The target was RelE, the toxin of a bacterial toxin-antitoxin (addiction) module. Its site combined an exposed N-terminal strand, a basic helix just after it, and a hydrophobic patch on the C-terminal helix.

Target sequence: MRVFKTKPFTRFARKEGINDAKLVEAVLEMEKGLDVVDMGGGLFKKRVARPGGGKRGGYRTAIAYREGMRSVFLHGFPKNDKANLTDEELAQLKKFAKLYL

Starting minibinder, 79 residues: MTDEEKRAIVEALQNAFLARVKEIRKLPIGFDEEDRLEDEAEAEIKAEFLKAIAGASPEDRAALEELFDVFMLVNHPIQ

The two are predicted to dock like this:
């Protein structure tokens, strides 16, 4: 199974200091059903915990996933702001997942 | 054109783009320069795409362009 990032997510990960090993770990957790919400159409919302972090929690991400094929990190949420997608954001991410997967 | 044929064209170009990205990532340069080179590679791949689909029907071209835009957002393999 291949793991990828989009261009916007790559910039988010650089800004937040999230390395690729942490992202692979998050996909493995998602496959076990840990800290993940199925949003339909192959789109998932996954929480990525910070090591040794404070009480602010970790990063919330959106992933397009097809078991045995591929996973793509699409979107990252700032930890103290937008915890939920707007209807427009969700529609765009679902459209991406429909076309890509 | 079938959906499978459209995806095959776009996927081949994405693979070429990702191969370019992997080579750029080997260079001893900062993120800003890396991003500039990746943007240049993306533009070159887009030019190839537009040439490849020029003979397709307007309907097929529109569908191909939508797929291309989606696939080219995926710019960084992890695993």
């Amino acid at each position: 199974m291949r793991v990828f990032k989009t261009k916007p997510f790559t910039r988010f990960a650089r800004k937040e200091g999230i390395n690729d090993a942490k992202l692979v770990e998050a996909v493995l957790e998602m496959e076990k059903g840990l800290d993940v919400v199925d949003m339909g159409g192959g789109l998932f919302k996954k929480r990525v915990a910070r090591p040794g972090g404070g009480k602010r929690g970790g990063y919330r991400t959106a992933i397009a996933y097809r078991e045995g094929m591929r996973s793509v990190f699409l979107h990252g949420f700032p930890k103290n702001d937008k915890a939920n997608l707007t209807d427009e954001e969700l529609a765009q991410l679902k459209k991406f997942a429909k076309l890509y997967l | 054109m079938t959906d499978e044929e459209k995806r095959a064209i776009v996927e081949a170009l994405q693979n070429a783009f990702l191969a370019r990205v992997k080579e750029i990532r080997k260079l001893p340069i900062g993120f800003d320069e890396e991003d500039r080179l990746e943007d240049e590679a993306e533009a070159e791949i887009k030019a190839e795409f537009l040439k490849a689909i020029a003979g397709a029907s307007p309907e097929d071209r529109a569908a191909l362009e939508e797929l291309f835009d989606v696939f080219m957002l995926v710019n960084h393999p992890i695993q």

All structures here were computed models of the complex, and every binding outcome was predicted from them rather than measured.

At the start, binder residues 75 to 79 formed a strand paired with the backbone of target V3 and K5. The binder's third helix covered target F96, L99 and Y100, while acidic residues on its second helix met target K7 and R14. Each round modified the running best, and mutations were carried forward only when the prediction improved.

Round 1 made Q14R and R25N in the binder's first helix, where Q14 grazed target Y100 and R25 had no stable contact. With these mutations, predicted affinity slipped. The new arginine hydrogen-bonded to Y100, but the binder lost a salt bridge to target K7 and hydrogen bonds to T10 and V3, which may have outweighed that gain.

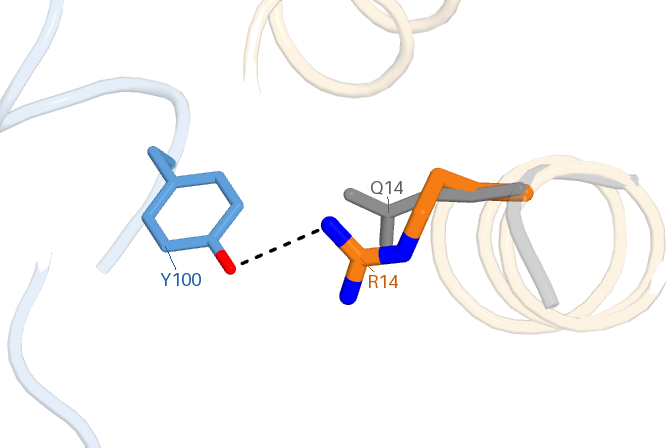
Q14R beside target Y100, with the old side chain gray, the new one orange and target residues blue. The close-ups each come from a single predicted structure, whose polar contacts are dashed; the discussion ignores those that don't recur across predictions.

Round 2 combined L18F, at a first-helix residue just reaching target F4, with N75L, at a strand residue hydrogen-bonded to target T10 and the K7 backbone. This binder likely ranked below the running best. F18 settled against F4, and L75 kept its backbone pairing with target K5. Leucine cannot make asparagine's side-chain hydrogen bonds, a plausible cause of the decline.

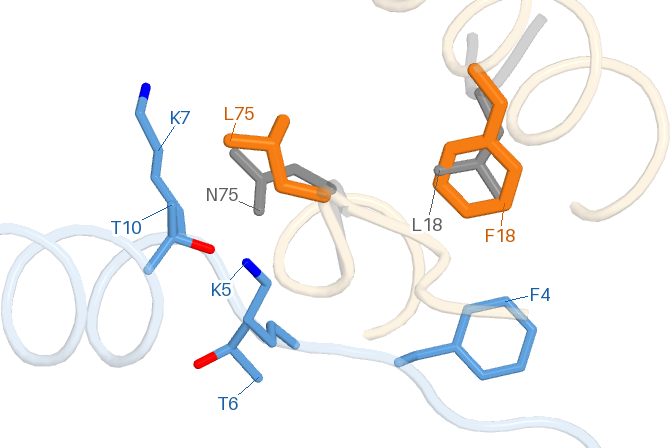
N75L and L18F with target F4, K5, T6, K7 and T10.

Round 3 tried R7S and F71R. Binder R7, in the first helix, hydrogen-bonded to the backbone of target L99 and Y100, while third-helix F71 rested against Y100. For this variant, predicted binding deteriorated. Serine made no lasting contact, and R71 still met Y100 but sat near target R70. Lost hydrogen bonds and charge repulsion could both have contributed.

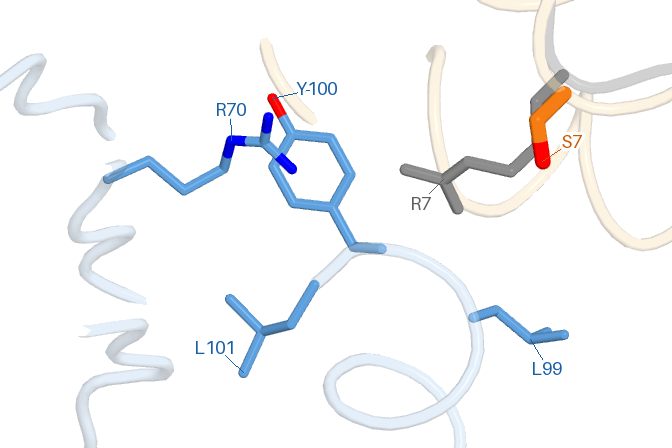
R7S with target R70, L99, Y100 and L101.

Round 4 paired R7M, at that same backbone-binding arginine, with L73M. Binder L73 ended the third helix, touching target F96 and bonding to the K7 backbone. In the models, the variant performed worse than the running best. M73 kept both contacts, whereas M7 only brushed target L99, so the missing arginine hydrogen bonds seemed the likelier cause.

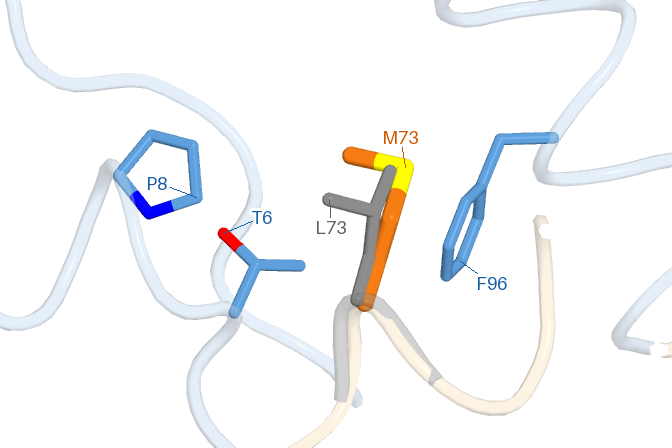
L73M with target T6, P8 and F96.

Round 5 made L18S and L73I, changing the leucines beside target F4 and F96, respectively. Predicted affinity fell sharply, and the binder could not be placed reliably, leaving no contacts to interpret. Serine may have weakened the binder's core, or beta-branched isoleucine may have fitted the helix end poorly.

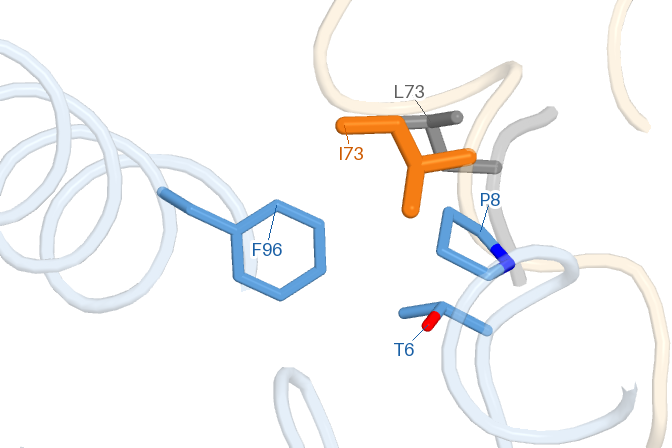
L73I with target T6, P8 and F96.

Round 6 introduced E42Q and V74D. Second-helix E42 formed a salt bridge with target K7, and V74, in the loop before the binder's strand, nestled among target F4, V72, F96 and Y100. This binder likely ranked far below the running best. No dependable binding geometry emerged. Burying a carboxylate in a hydrophobic pocket is costly, although removing the E42 charge could also have mattered.

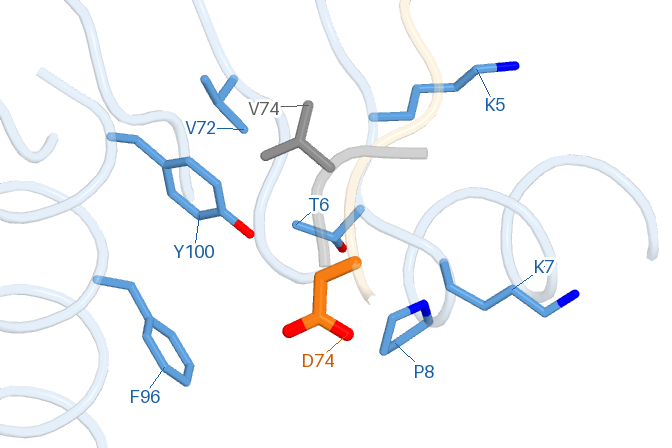
V74D amid target residues including V72, F96 and Y100.

Round 7 tested D39E and E66H. Second-helix D39 paired with target K7, while third-helix E66 formed a salt bridge with target K95 and touched L99. Binding was predicted to deteriorate. E39 kept its bridge, but H66 lost K95 and only skimmed L99, which may explain the result. Binder N75 also lost its hydrogen bond to target T10.

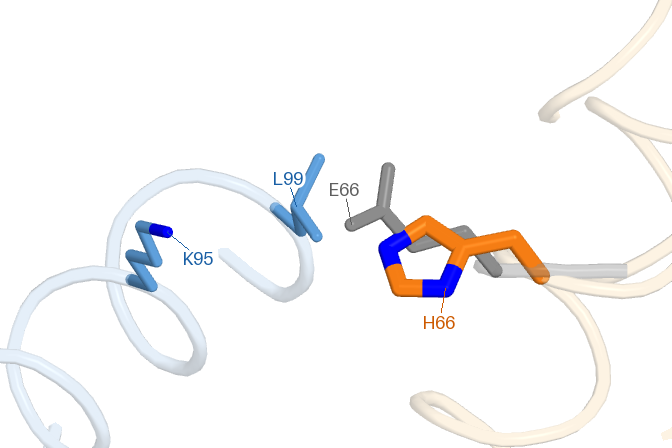
E66H with target K95 and L99.

Round 8 brought D35W and I78L. Second-helix D35 formed a salt bridge with target R14, and strand residue I78 lay against target V3, F4, K5, D20 and L23. The variant was computed to perform worse than the running best. W35 reached target K7, T10 and R11, and L78 added V24. The extra contact apparently did not repay losing the salt bridge and binder Q79's pairing with V3.

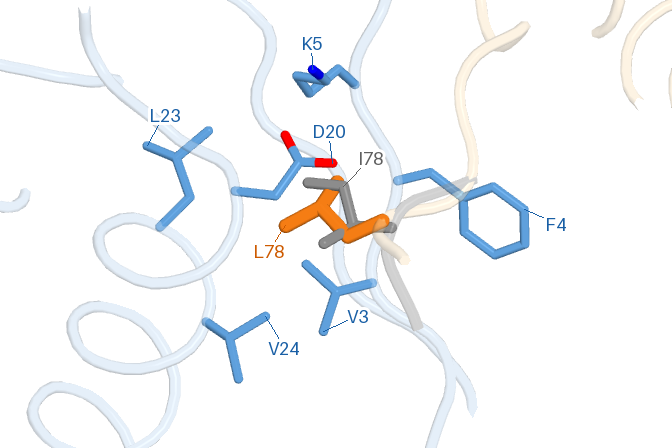
I78L with target V3, F4, K5, D20, L23 and V24.

Round 9 combined K22Y, at a first-helix position without a regular target partner, and V74F, at the valine in the hydrophobic pocket. Modelled affinity dropped steeply, with no trustworthy arrangement of the complex. The ring was probably too large for the pocket, though K22Y was not tested separately.

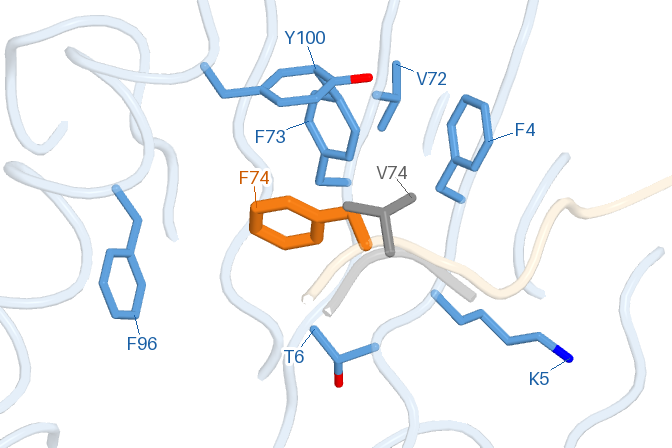
V74F amid target residues including F4, V72, F96 and Y100.

Round 10 made Q14E and F71L, at two binder residues touching target Y100, the first only lightly. The binder likely ranked far below the running best. Its placement was too uncertain for contacts to explain why, but leucine may have been a poor substitute for an aromatic ring against Y100.

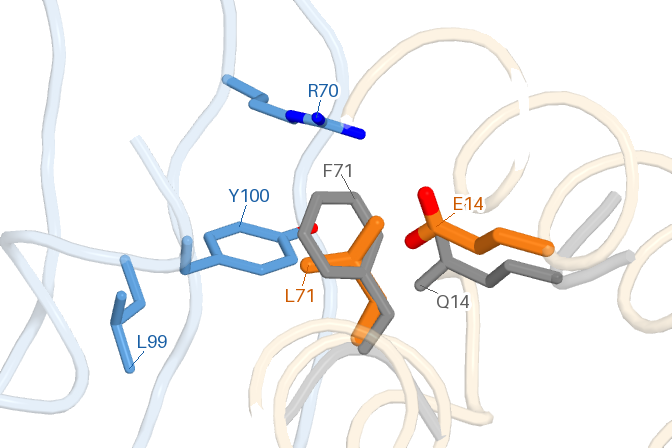
F71L and Q14E with target R70, L99 and Y100.

Round 11 tried D35A and L73Y, replacing the binder's partners for target R14 and F96. Predicted binding deteriorated greatly. Y73 kept F96 and reached target T6 and P8, but A35 made no stable contact. Binder F31 also left R14, and D39 lost its bridge to target K7. Either the missing charge or the bulky tyrosine could have loosened the second helix's hold.

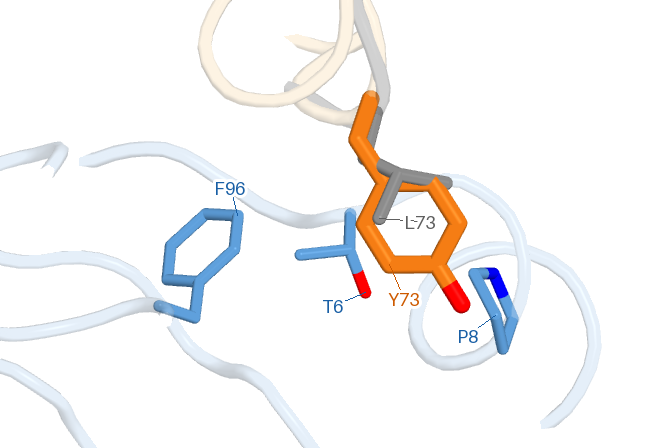
L73Y with target T6, P8 and F96.

Round 12 introduced V70I and H76R. Third-helix V70 touched target F96, L99 and Y100, and strand residue H76 paired with and lay against target K5. In the models, this variant performed better than the running best, so both mutations were kept. I70 had the same partners, while R76 retained K5 and added target T10, despite approaching the positive R14. Fuller coverage of the hydrophobic patch or arginine's longer reach might have helped.

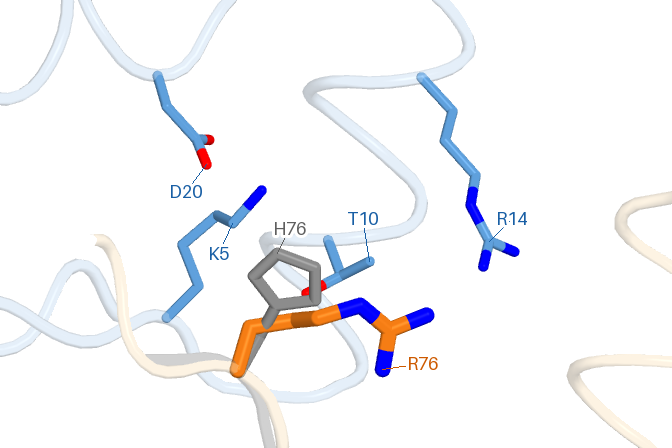
H76R with target K5, T10, R14 and D20.

Round 13 put V74F and N75T on that new background. Binder V74 contacted target F4, F96 and Y100, and N75 hydrogen-bonded to target K5, K7 and T10. Predicted affinity plunged, and no reliable complex was found. A second such result with F74 supported the idea of a cramped pocket, although threonine may also have disrupted the neighbouring hydrogen bonds.

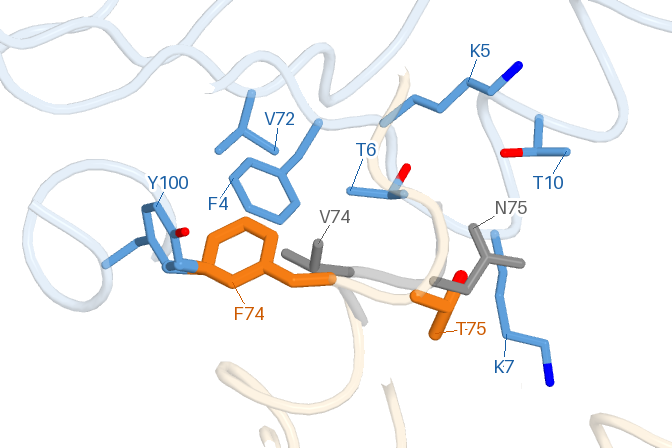
V74F and N75T with target residues including F4, K7, T10 and Y100.

Round 14 paired F71D, at the ring against target Y100, with I78V, at the strand residue reaching target V3 and L23. This binder likely ranked far below the running best and had no well-defined position on the target. Replacing an aromatic contact with a charge looked the harsher change, but the shorter valine could have contributed.

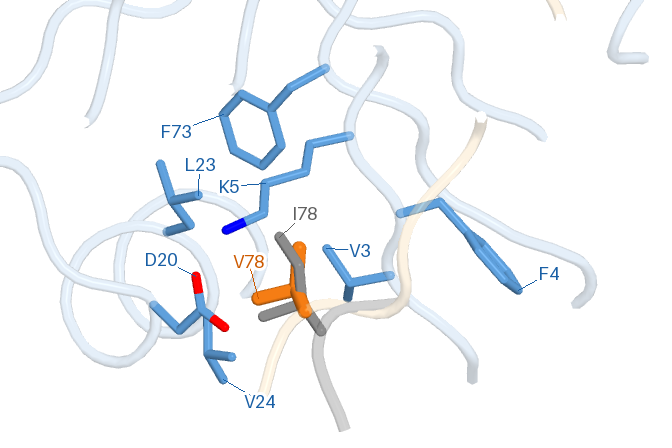
I78V with target residues including V3, K5, D20 and L23.

Round 15 tested L73F and N75E. Binder L73 now touched target T6 as well as F96, and N75 still bonded to target K7 and T10. Binding was expected to deteriorate severely, and the models gave no credible docking. Phenylalanine may have crowded the junction of helix and strand, while glutamate lacks the amide that lets asparagine donate hydrogen bonds.

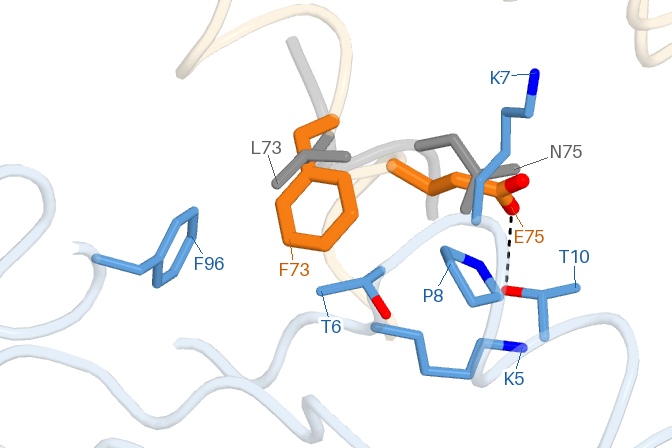
N75E and L73F with target K5, T6, K7, P8, T10 and F96.

Round 16 made F31Y and E38S in the second helix, where F31 leaned on target R14 and E38 had no persistent partner. The variant was predicted to perform better than the running best, and both mutations were carried forward. Y31 stayed against R14, and S38 made no stable contact. Elsewhere, contacts shifted both ways: binder V74 regained target V72, for instance, while binder L67 lost target L99. These changes did not clearly explain the gain.

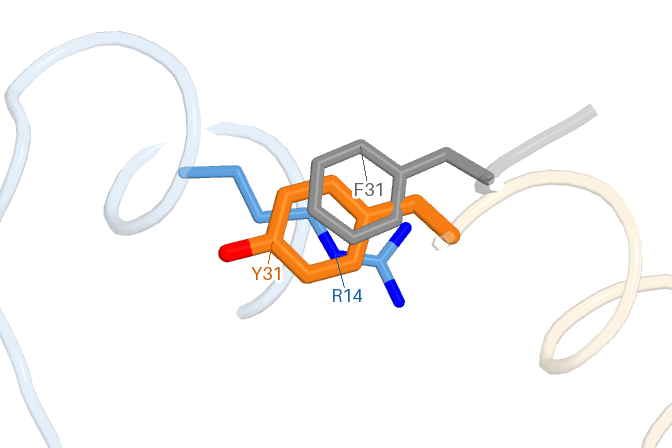
F31Y beside target R14.

Round 17 combined K51E, at a second-helix position with no lasting target contact, and P77R, at a strand proline touching target F4. Predicted affinity climbed, and both were retained. E51 remained unengaged. R77 lay against target F4 and R2, despite sharing R2's charge, while binder E11 gained a salt bridge to R2 and Q14 a hydrogen bond to target Y100. Removing proline may have relaxed the strand, and K51E may have suited the basic site through overall charge.

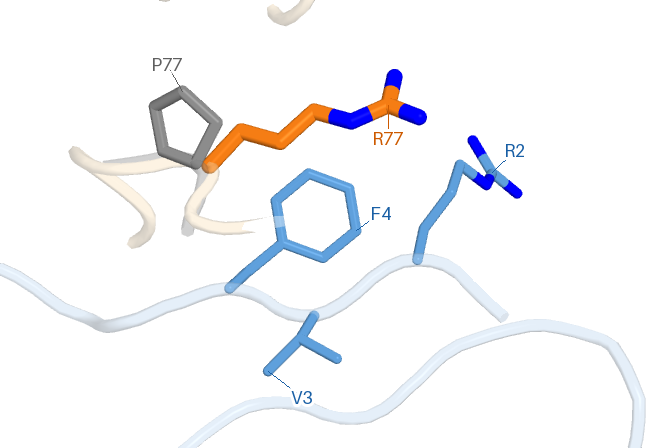
P77R with target R2, V3 and F4.

Round 18 tried F71D and R76E. Binder F71 contacted target Y100, and R76 lay along target K5 and T10, near R14. The binder likely ranked far below the running best, with no convincing bound arrangement. Glutamate might seem a natural partner for R14, but F71D had already appeared in a large predicted loss, so the charge reversal could not be judged separately.

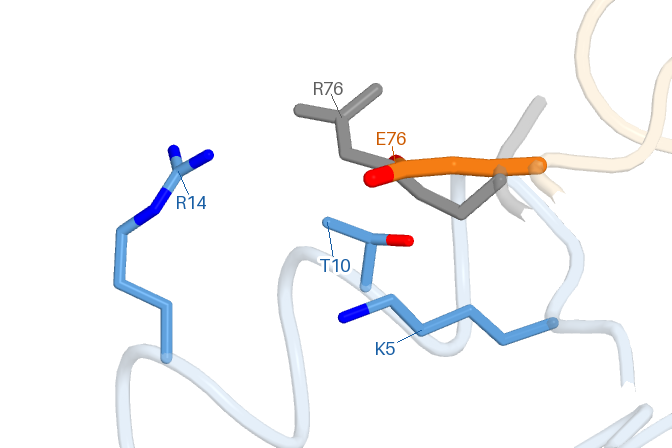
R76E with target K5, T10 and R14.

Round 19 introduced R7E and R77L. Binder R7 bonded to the backbone of target L99 and Y100, and R77 touched target R2 and F4. Predicted binding deteriorated. L77 kept both neighbours, but E7 made no stable contact and binder E11 lost its bridge to R2. Removing two like-charge pairings apparently did not make up for the lost polar bonds.

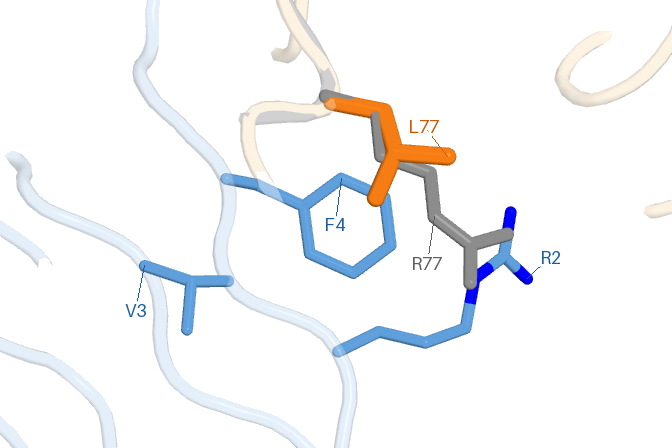
R77L with target R2, V3 and F4.

The best design overall came from round 17 and carried F31Y, E38S, K51E, V70I, H76R and P77R. It was predicted to bind far better than the start, with a confidently modelled interface. The mutations arrived in pairs, so none could be credited alone.

Final sequence: MTDEEKRAIVEALQNAFLARVKEIRKLPIGYDEEDRLSDEAEAEIKAEFLEAIAGASPEDRAALEELFDIFMLVNRRIQ

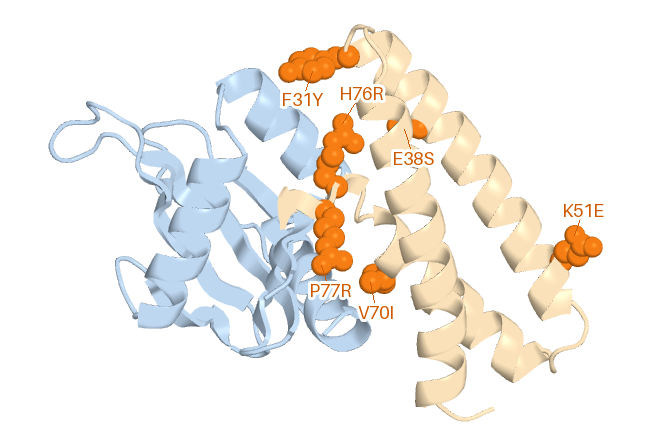
The final complex, with the target pale blue, the binder pale orange and side chains that differ from the start as orange spheres.

For this target, the predictions favored a binder strand paired with target V3 and K5, carrying a hydrogen-bonding asparagine at 75, long side chains such as arginine at 76 and 77, and isoleucine at 78. Over target F4, F96, L99 and Y100, they favored closely fitted hydrophobic residues: I70, aromatic F71, L73 and a small V74. Around that core, the preferred binder held target R14 with Y31, E34 and D35, target K7 with D39, target K95 with E66, and target R2 and R70 with E11. Binder R7 secured the target's C-terminal backbone.

The predictions disfavored variants that put charge or bulk at binder position 74, replaced F71, L73 or N75, or gave up the polar bonds of R7, D35 or E66, although each was tested alongside another mutation. Like charges near the rim were tolerated in the best design, whereas extra hydrophobic contact did not rescue variants that had lost these hydrogen bonds or salt bridges.